# Nanobody design against a putative Se/S carrier protein-like domain-containing protein from Sporomusaceae

Target: MSLLCGIITFYSSQHAVQAEKVLAREGFTVELIPGPKDISPNCGVALKCDRDRLLAVGETLRRHQVMFEACHEYCLQQQKSLLDKLLGR

Starting nanobody (numbered sequentially, like the target): QVQLVESGGGLVQVGGSLRLSCVVSGSSFSTSIVGWYRQAPGKRREMVADIFSSGRAYYAGSVKGRFTISRDNAKKTSYLQMNNVKPEDTGVYYCRLFTYRDYWGQGTQVTVSS

Folding the sequences together gives this model.
Amino acid sequence: MSLLCGIITFYSSQHAVQAEKVLAREGFTVELIPGPKDISPNCGVALKCDRDRLLAVGETLRRHQVMFEACHEYCLQQQKSLLDKLLGR
Amino acid sequence: QVQLVESGGGLVQVGGSLRLSCVVSGSSFSTSIVGWYRQAPGKRREMVADIFSSGRAYYAGSVKGRFTISRDNAKKTSYLQMNNVKPEDTGVYYCRLFTYRDYWGQGTQVTVSS
């Protein structure tokens, strides 16, 4: 079953870290994650939030002039490698 | 370059229907969130409806049950079906792509006449 999340992409990891600080201070539950390559090819870090809070997260970052690239509703499916499957992970 | 082009606006009688379209180019439409907003003269631009890539939609209370937002990812197009229109629905309707730069179209005029 697909897990849909809110994902914020960034131009740099510095912006992602700044965004996480601001959003935590504003009371949002957010998590820095490895950036999915299909929506974040140029930045290795993205920010995950509840999809129901995604628009509020984006508007909060804009209000604080914290740069981000885009807001996405995104399916975080884990794709296990063959090695991971053989190791029982 | 991201571009948004609205169409389908015009004159509609109270209680009538109108369908707006927004064609988006130059973006990753398939994961995007598309919004429709409207602005009456002398008022702030207000949210009408948002649609997520999954098809999940959210509506302003004033339009819930009367308007339907939809999307066609293959055509990179969002639609706003306006039913049972009221005089307060008069305004310029804009589509919006949720990015930091906050891309907007040029708008399409909707005028509800009695």
């Amino acid at each position: 079953m697909s897990l849909l999340c809110g994902i914020i992409t960034f131009y740099s990891s510095q912006h992602a870290v700044q965004a996480e600080k601001v959003l935590a201070r504003e009371g949002f539950t957010v998590e820095l994650i490895p950036g999915p390559k299909d929506i974040s090819p140029n930045c290795g870090v993205a920010l995950k939030c509840d999809r129901d809070r995604l628009l509020a997260v984006g508007e909060t970052l804009r209000r604080h002039q914290v740069m981000f690239e885009a807001c996405h509703e995104y399916c975080l499916q884990q794709q296990k490698s063959l090695l991971d499957k053989l190791l029982g992970r | 370059q991201v571009q948004l082009v609205e169409s389908g606006g015009g004159l509609v009688q109270v209680g009538g229907s109108l369908r707006l379209s927004c064609v988006v180019s130059g973006s990753s439409f398939s994961t995007s969130i598309v919004g429709w907003y409207r602005q009456a003269p002398g008022k702030r631009r207000e949210m009408v409806a948002d649609i997520f890539s999954s098809g999940r939609a959210y509506y302003a209370g004033s339009v819930k049950g009367r308007f339907t937002i939809s999307r066609d990812n293959a055509k990179k197009t969002s639609y706003l079906q306006m039913n049972n229109v009221k005089p307060e629905d008069t305004g310029v309707y804009y589509c919006r792509l949720f990015t930091y730069r906050d891309y907007w179209g040029q708008g399409t005029q909707v005028t509800v006449s009695s």

All structures and binding effects here were predicted rather than measured, and they could be mistaken.

## CDR3 and its neighbors

Modeling suggested that, with S53→N, F98→V and T99→S, the binder lost affinity relative to the starting design, which served as the baseline. S53 had hydrogen-bonded to the target's E73, F98 had rested against target L55 while pairing backbones with C71, and T99 had touched target A70. The mutant could not be placed reliably. Shrinking two CDR3 side chains may have loosened the fit, but no mutation was isolated.

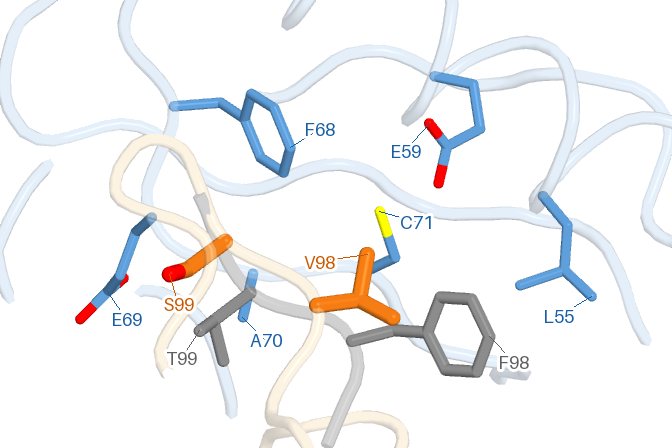
F98→V and T99→S near target L55, A70 and C71, with old side chains gray, new ones orange and target residues blue. Dashes in these pictures mark polar contacts in a single prediction; the description keeps to bonds found in a majority of the models.

In silico, the affinity of the I33→M, D50→Q, Y100→M mutant declined sharply, and no dependable binding mode emerged. I33 had sat against the target's L54 and L55, while D50 only grazed that L55. Y100 had covered target R62, V66, M67 and F68 and paired backbones with E69. Flexible methionines may have been poor substitutes for a branched side chain and a flat ring.

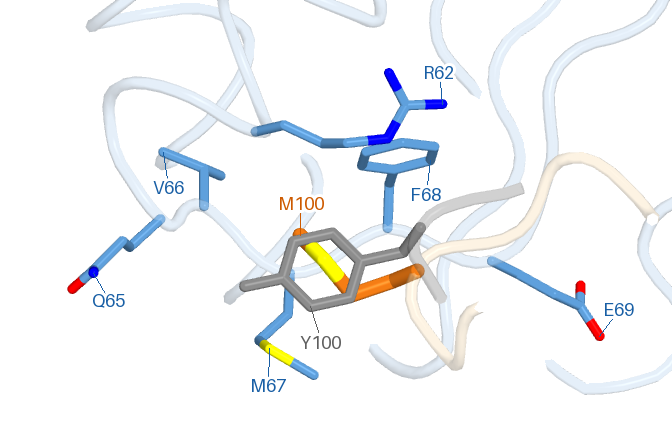
Y100→M beside target R62, V66, M67 and F68.

In the D102→F mutant, predicted recognition of the target was far poorer than in the baseline. D102 had formed a salt bridge with the target's R62. The mutant's position was uncertain, but phenylalanine cannot supply a negative charge, so losing that pairing was a plausible cause.

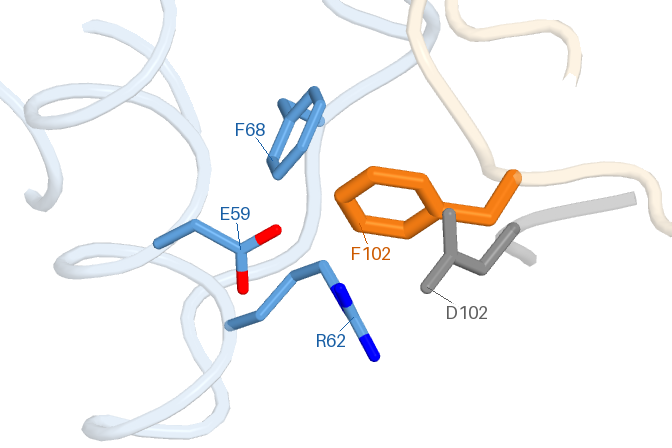
D102→F laid onto the baseline pose, near target E59, R62 and F68.

The short version for S28→I with Y100→F: worse predicted binding. S28, in CDR1, had made no stable contact, and phenylalanine removed only the hydroxyl from the ring lying against target R62 and V66 through F68. The model did not settle on a complex, and the old contacts did not explain the decline.

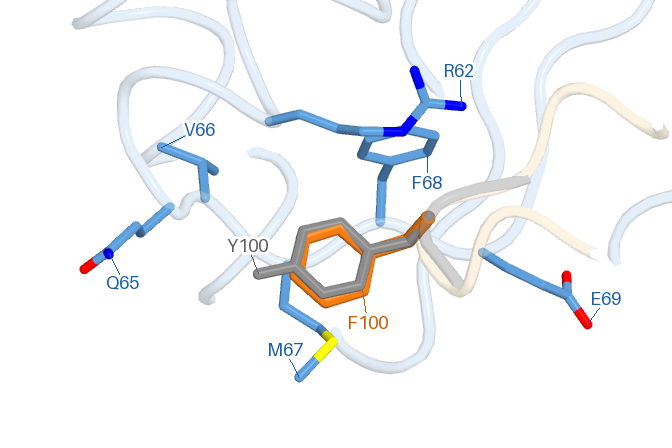
Y100→F beside target R62, V66, M67 and F68.

Upon F52→D, T99→F and Y100→Q, the modeled binder lost much of its affinity and had no trustworthy placement. Polar groups replaced the rings of F52, which had lain against target L55 and E73, and of Y100. A bulky ring also replaced the small threonine facing target A70. Lost nonpolar contact, crowding or charge repulsion from target E73 could each have contributed.

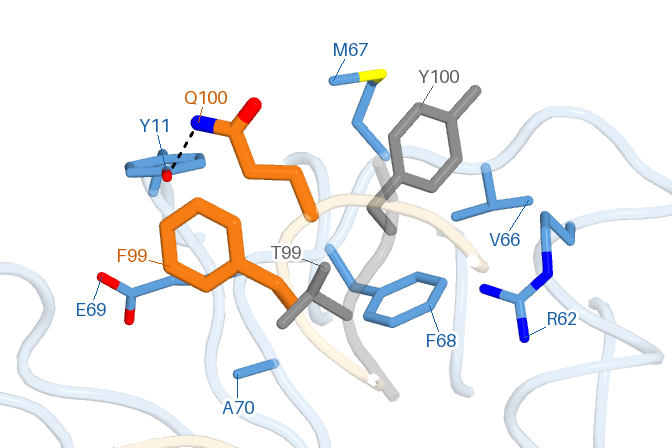
Y100→Q and T99→F near target R62, F68, E69 and A70.

## Charged contacts and the target's strand

In silico, the T31→Y, R56→D mutant's affinity improved greatly over the baseline. R56 had formed a salt bridge with the target's D52 but also sat near the like-charged target R51. D56 instead paired with that arginine, although it lay close to target E73. The binder's F52 and Y58 also gained contacts with target R51, and I33 reached target H72.

In CDR1, Y31 kept the threonine's contacts with target I39, H72 and Y74 and its backbone bond to E73, but traded a hydrogen bond to target H72 for one to D38. Turning repulsion into attraction was an appealing explanation, though this mutant could not separate the two mutations. Both were carried into the new baseline.

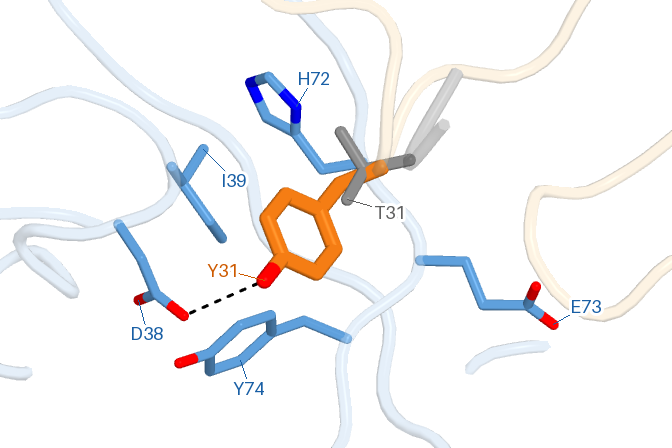
T31→Y among target D38, I39, H72, E73 and Y74.

With S54→D, F98→S and Y100→V, recognition was predicted to be much poorer, and the binding geometry was unresolved. S54 had hydrogen-bonded to target E73, which an aspartate would tend to repel. The other mutations stripped CDR3 of the rings facing target L55 and C71 and the patch around target F68.

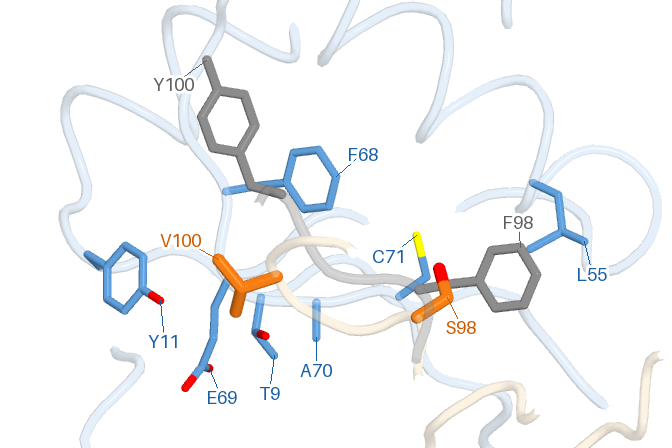
Y100→V and F98→S laid onto the baseline pose, near target L55, F68 and C71.

The short version for T99→S: binding was expected to weaken. Serine kept both the contact with target A70 and a backbone hydrogen bond to target R62, but the binder's neighboring F98 no longer nestled against target C71. Threonine's extra methyl group may have helped hold this stretch of CDR3 in shape.

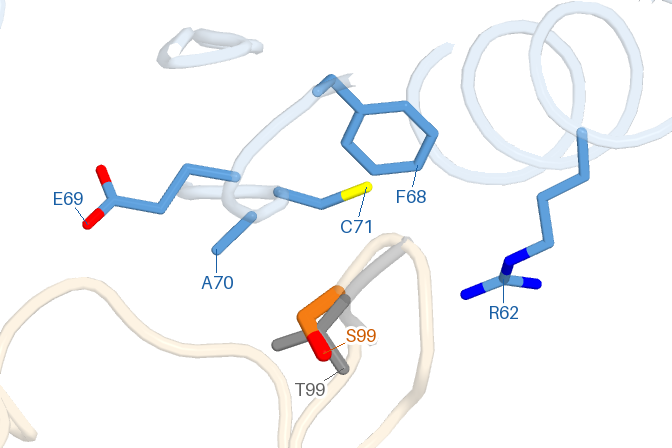
T99→S near target R62, A70 and C71.

Modeling suggested that, upon S53→Y and Y100→W, the binder lost a great deal of affinity. No credible complex was obtained. Tyrosine put a large ring where a small hydroxyl had bonded to target E73, and tryptophan enlarged the ring against target R62 and Q65 through F68. The pair did not reveal which site objected.

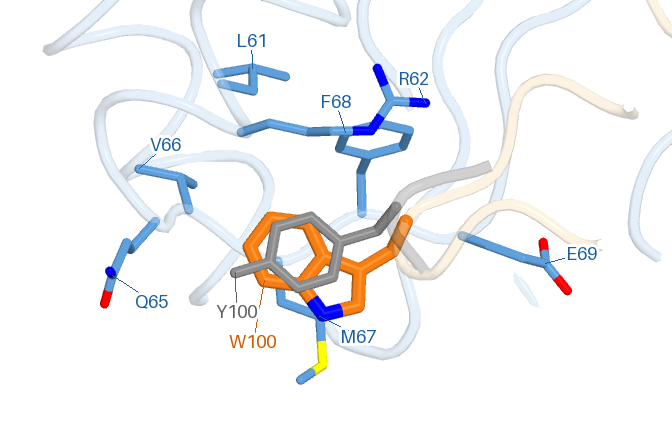
Y100→W beside target R62, Q65, V66, M67 and F68.

The D102→H mutant's computed affinity fell far below the baseline. Histidine still touched and hydrogen-bonded to the target's R62, but the salt bridge was gone, as was the bond from the binder's Y58 to target R51. Together with the phenylalanine result, this implied that position 102 needed its negative charge.

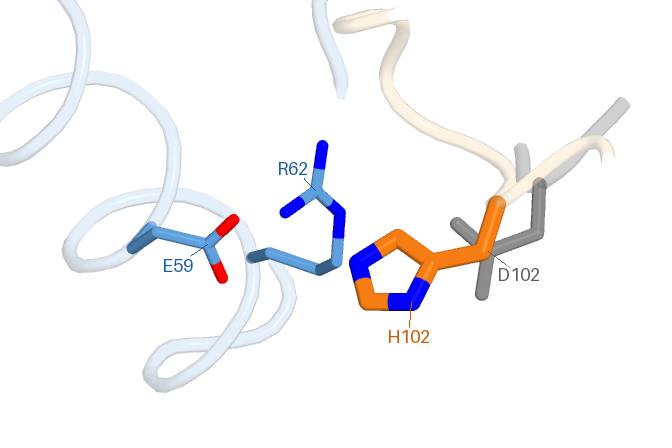
D102→H near target E59 and R62.

## CDR2 at target E73, and the flanking loops

In the S54→L, Y58→E, D102→G mutant, modeled recognition was far poorer. Leucine reached the target's L4 but gave up the hydrogen bonds to E73. E58 did not replace tyrosine's bond to target R51, and glycine merely brushed target R62. The binder's I33 shifted from target C71 and H72 toward E73, and F52 left target R51. The new contacts apparently could not offset the lost polar ones.

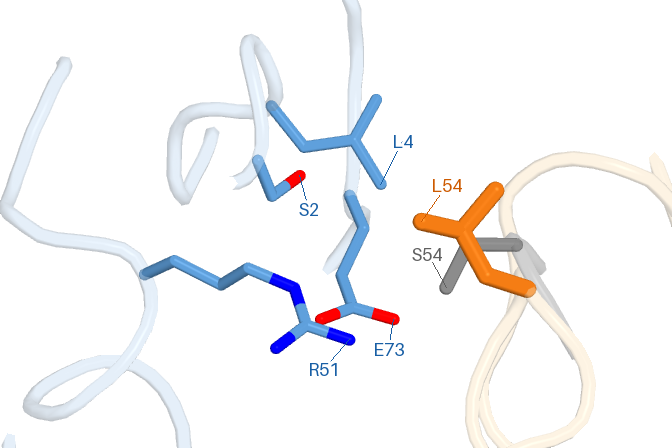
S54→L near target L4, R51 and E73.

The short version for S53→K: much worse predicted binding. A lysine might seem suited to the target's E73, but it formed no salt bridge, and only its backbone still bonded there. The binder's Y31 lost its hold on target D38, E73 and Y74, despite new contacts from D50 to target L55 and Y58 to target D52. The site appeared to need a short, well-placed hydroxyl.

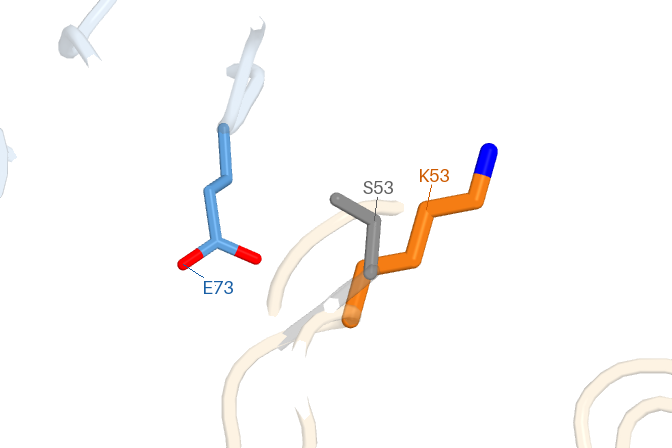
S53→K beside target E73.

Modeling suggested that, with S28→I, Y31→T and Y100→F, the binder gained affinity. Where S28 had only skimmed target D38 and I39, isoleucine made nonpolar contact with I39. The restored T31 gave up target D38 and recovered its hydrogen bond to H72. F100 kept all of tyrosine's contacts, suggesting the hydroxyl was dispensable. All three mutations entered the baseline.

This design differed from the earlier, unfavorable S28→I, Y100→F mutant only in carrying D56. That comparison supported R56→D as a real contributor to the predicted gains and showed how much an outcome could depend on its background.

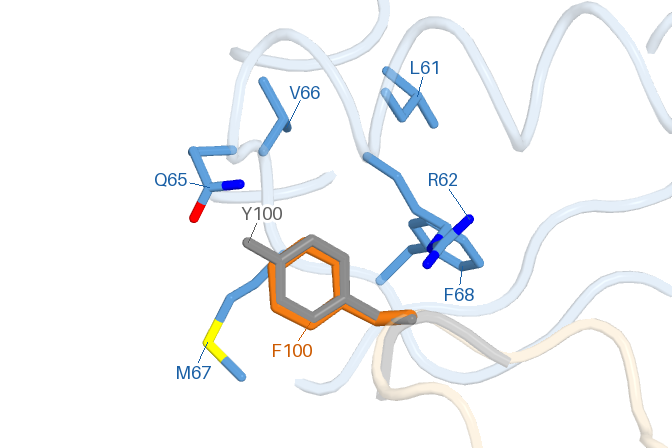
Y100→F beside target R62, Q65, V66, M67 and F68.

## The nonpolar surfaces around target L55 and F68

In silico, the I33→M mutant's affinity dropped steeply from the baseline, leaving no reliable pose. I33 had bridged the target's helix at L54 and L55 and its strand at C71 and H72. Methionine is also hydrophobic, so isoleucine's compact, branched shape probably mattered. This mutation may also have been enough to explain the earlier triple mutant containing it.

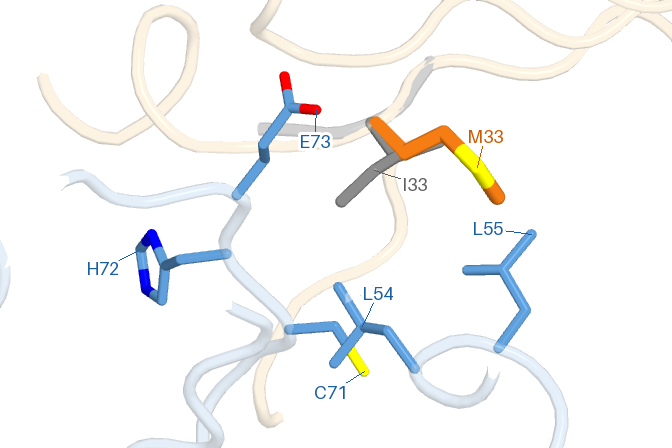
I33→M laid onto the baseline pose, near target L54, L55, C71 and H72.

For D50→E, F52→Q and Y58→K, recognition was expected to be much poorer, and the model could not place the binder with confidence. D50 had made only marginal contact with target L55. Glutamine removed the ring spanning target R51, L55 and E73, while lysine put a positive charge where tyrosine had bonded to that arginine. Either could have been costly.

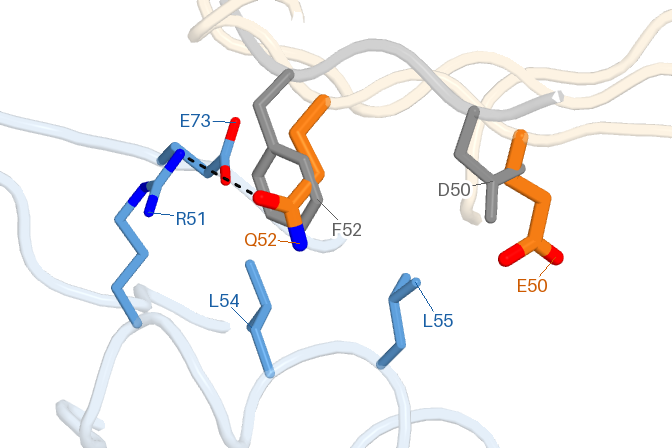
F52→Q and D50→E near target R51, L54, L55 and E73.

The short version for S32→P, S54→P and F98→G: binding was predicted to be far weaker, with an uncertain pose. S32 had been at the fringe of target C71. Proline at 54 removed both the hydroxyl and the backbone NH available to target E73, and glycine removed the ring against target L55 and C71. All three could also have altered loop shape.

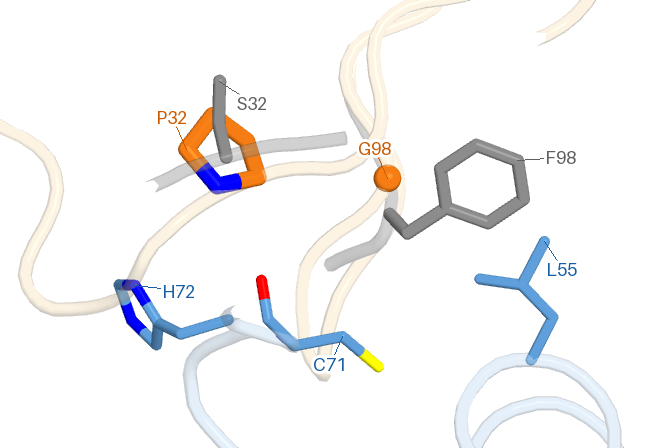
F98→G and S32→P laid onto the baseline pose, near target L55, C71 and H72.

Upon F52→W, S53→D and R101→N, the binder's modeled affinity fell greatly, and no clear binding mode remained. Tryptophan may have crowded the space between target R51, L55 and E73, and aspartate placed a negative charge where serine had bonded to that glutamate. R101 had made no consistent contact, so its role was unclear.

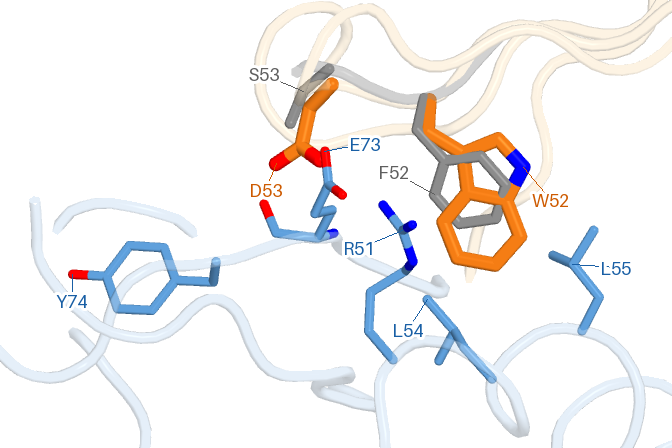
F52→W and S53→D laid onto the baseline pose, near target R51, L55 and E73.

In silico, the S54→A, F98→W, T99→I mutant's affinity declined far below the baseline, without a convincing complex. Alanine lacked the hydroxyl for target E73, while tryptophan and isoleucine added bulk against target L55, C71 and A70. A lost hydrogen bond and crowding were both plausible, and could not be told apart.

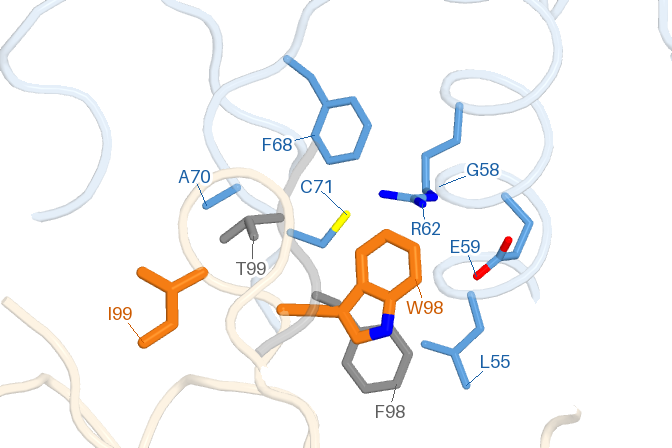
F98→W and T99→I near target L55, A70 and C71.

In the F100→W mutant, predicted recognition improved over the baseline. Tryptophan kept the contacts with target R62, Q65, V66, M67 and F68, along with the backbone bonds to R62 and E69. With no new partner to explain the gain, the larger ring may simply have covered the patch more fully. The result also cast suspicion on S53→Y in the earlier tryptophan mutant, although the backgrounds differed. W100 was kept.

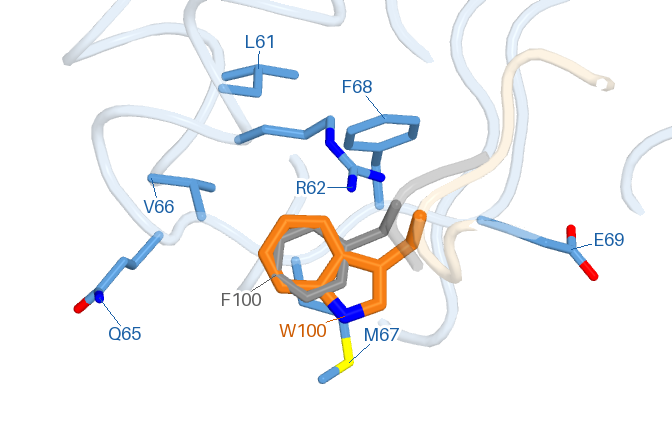
F100→W beside target R62, Q65, V66, M67 and F68.

## What the predictions favored

The F100→W mutant was the best design overall. It differed from the start by S28→I, R56→D and Y100→W, had a confidently modeled interface, and was predicted to bind far better.

Final design: QVQLVESGGGLVQVGGSLRLSCVVSGSIFSTSIVGWYRQAPGKRREMVADIFSSGDAYYAGSVKGRFTISRDNAKKTSYLQMNNVKPEDTGVYYCRLFTWRDYWGQGTQVTVSS

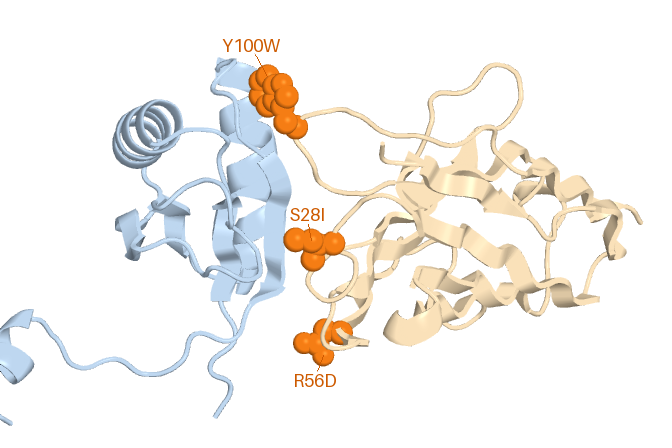
The whole final complex, with the target pale blue, the binder pale orange and side chains that differ from the start as orange spheres.

The predictions favored a binder that followed the target's E69 to E73 strand, making backbone hydrogen bonds from positions 100, 98 and 31. They also favored an acidic partner for each of two target arginines: D56 for R51, supported by the binder's Y58, and D102 for R62. Target E73 was best served by the small hydroxyls of S53 and S54.

Around target L55, the preferred side chains were the branched I33 and the rings of F52 and F98, although those rings were only ever changed in combination. Threonine suited position 99, and a large aromatic suited position 100, with tryptophan ahead of phenylalanine. At the CDR1 edge, position 31 accepted threonine or tyrosine, and I28 was compatible but never tested alone.

The changes to avoid, on these predictions, were placing a positive charge near target R51, removing the acid at 102, enlarging the CDR2 serines, swapping I33 for methionine, trimming T99 to serine and stripping out the aromatic rings.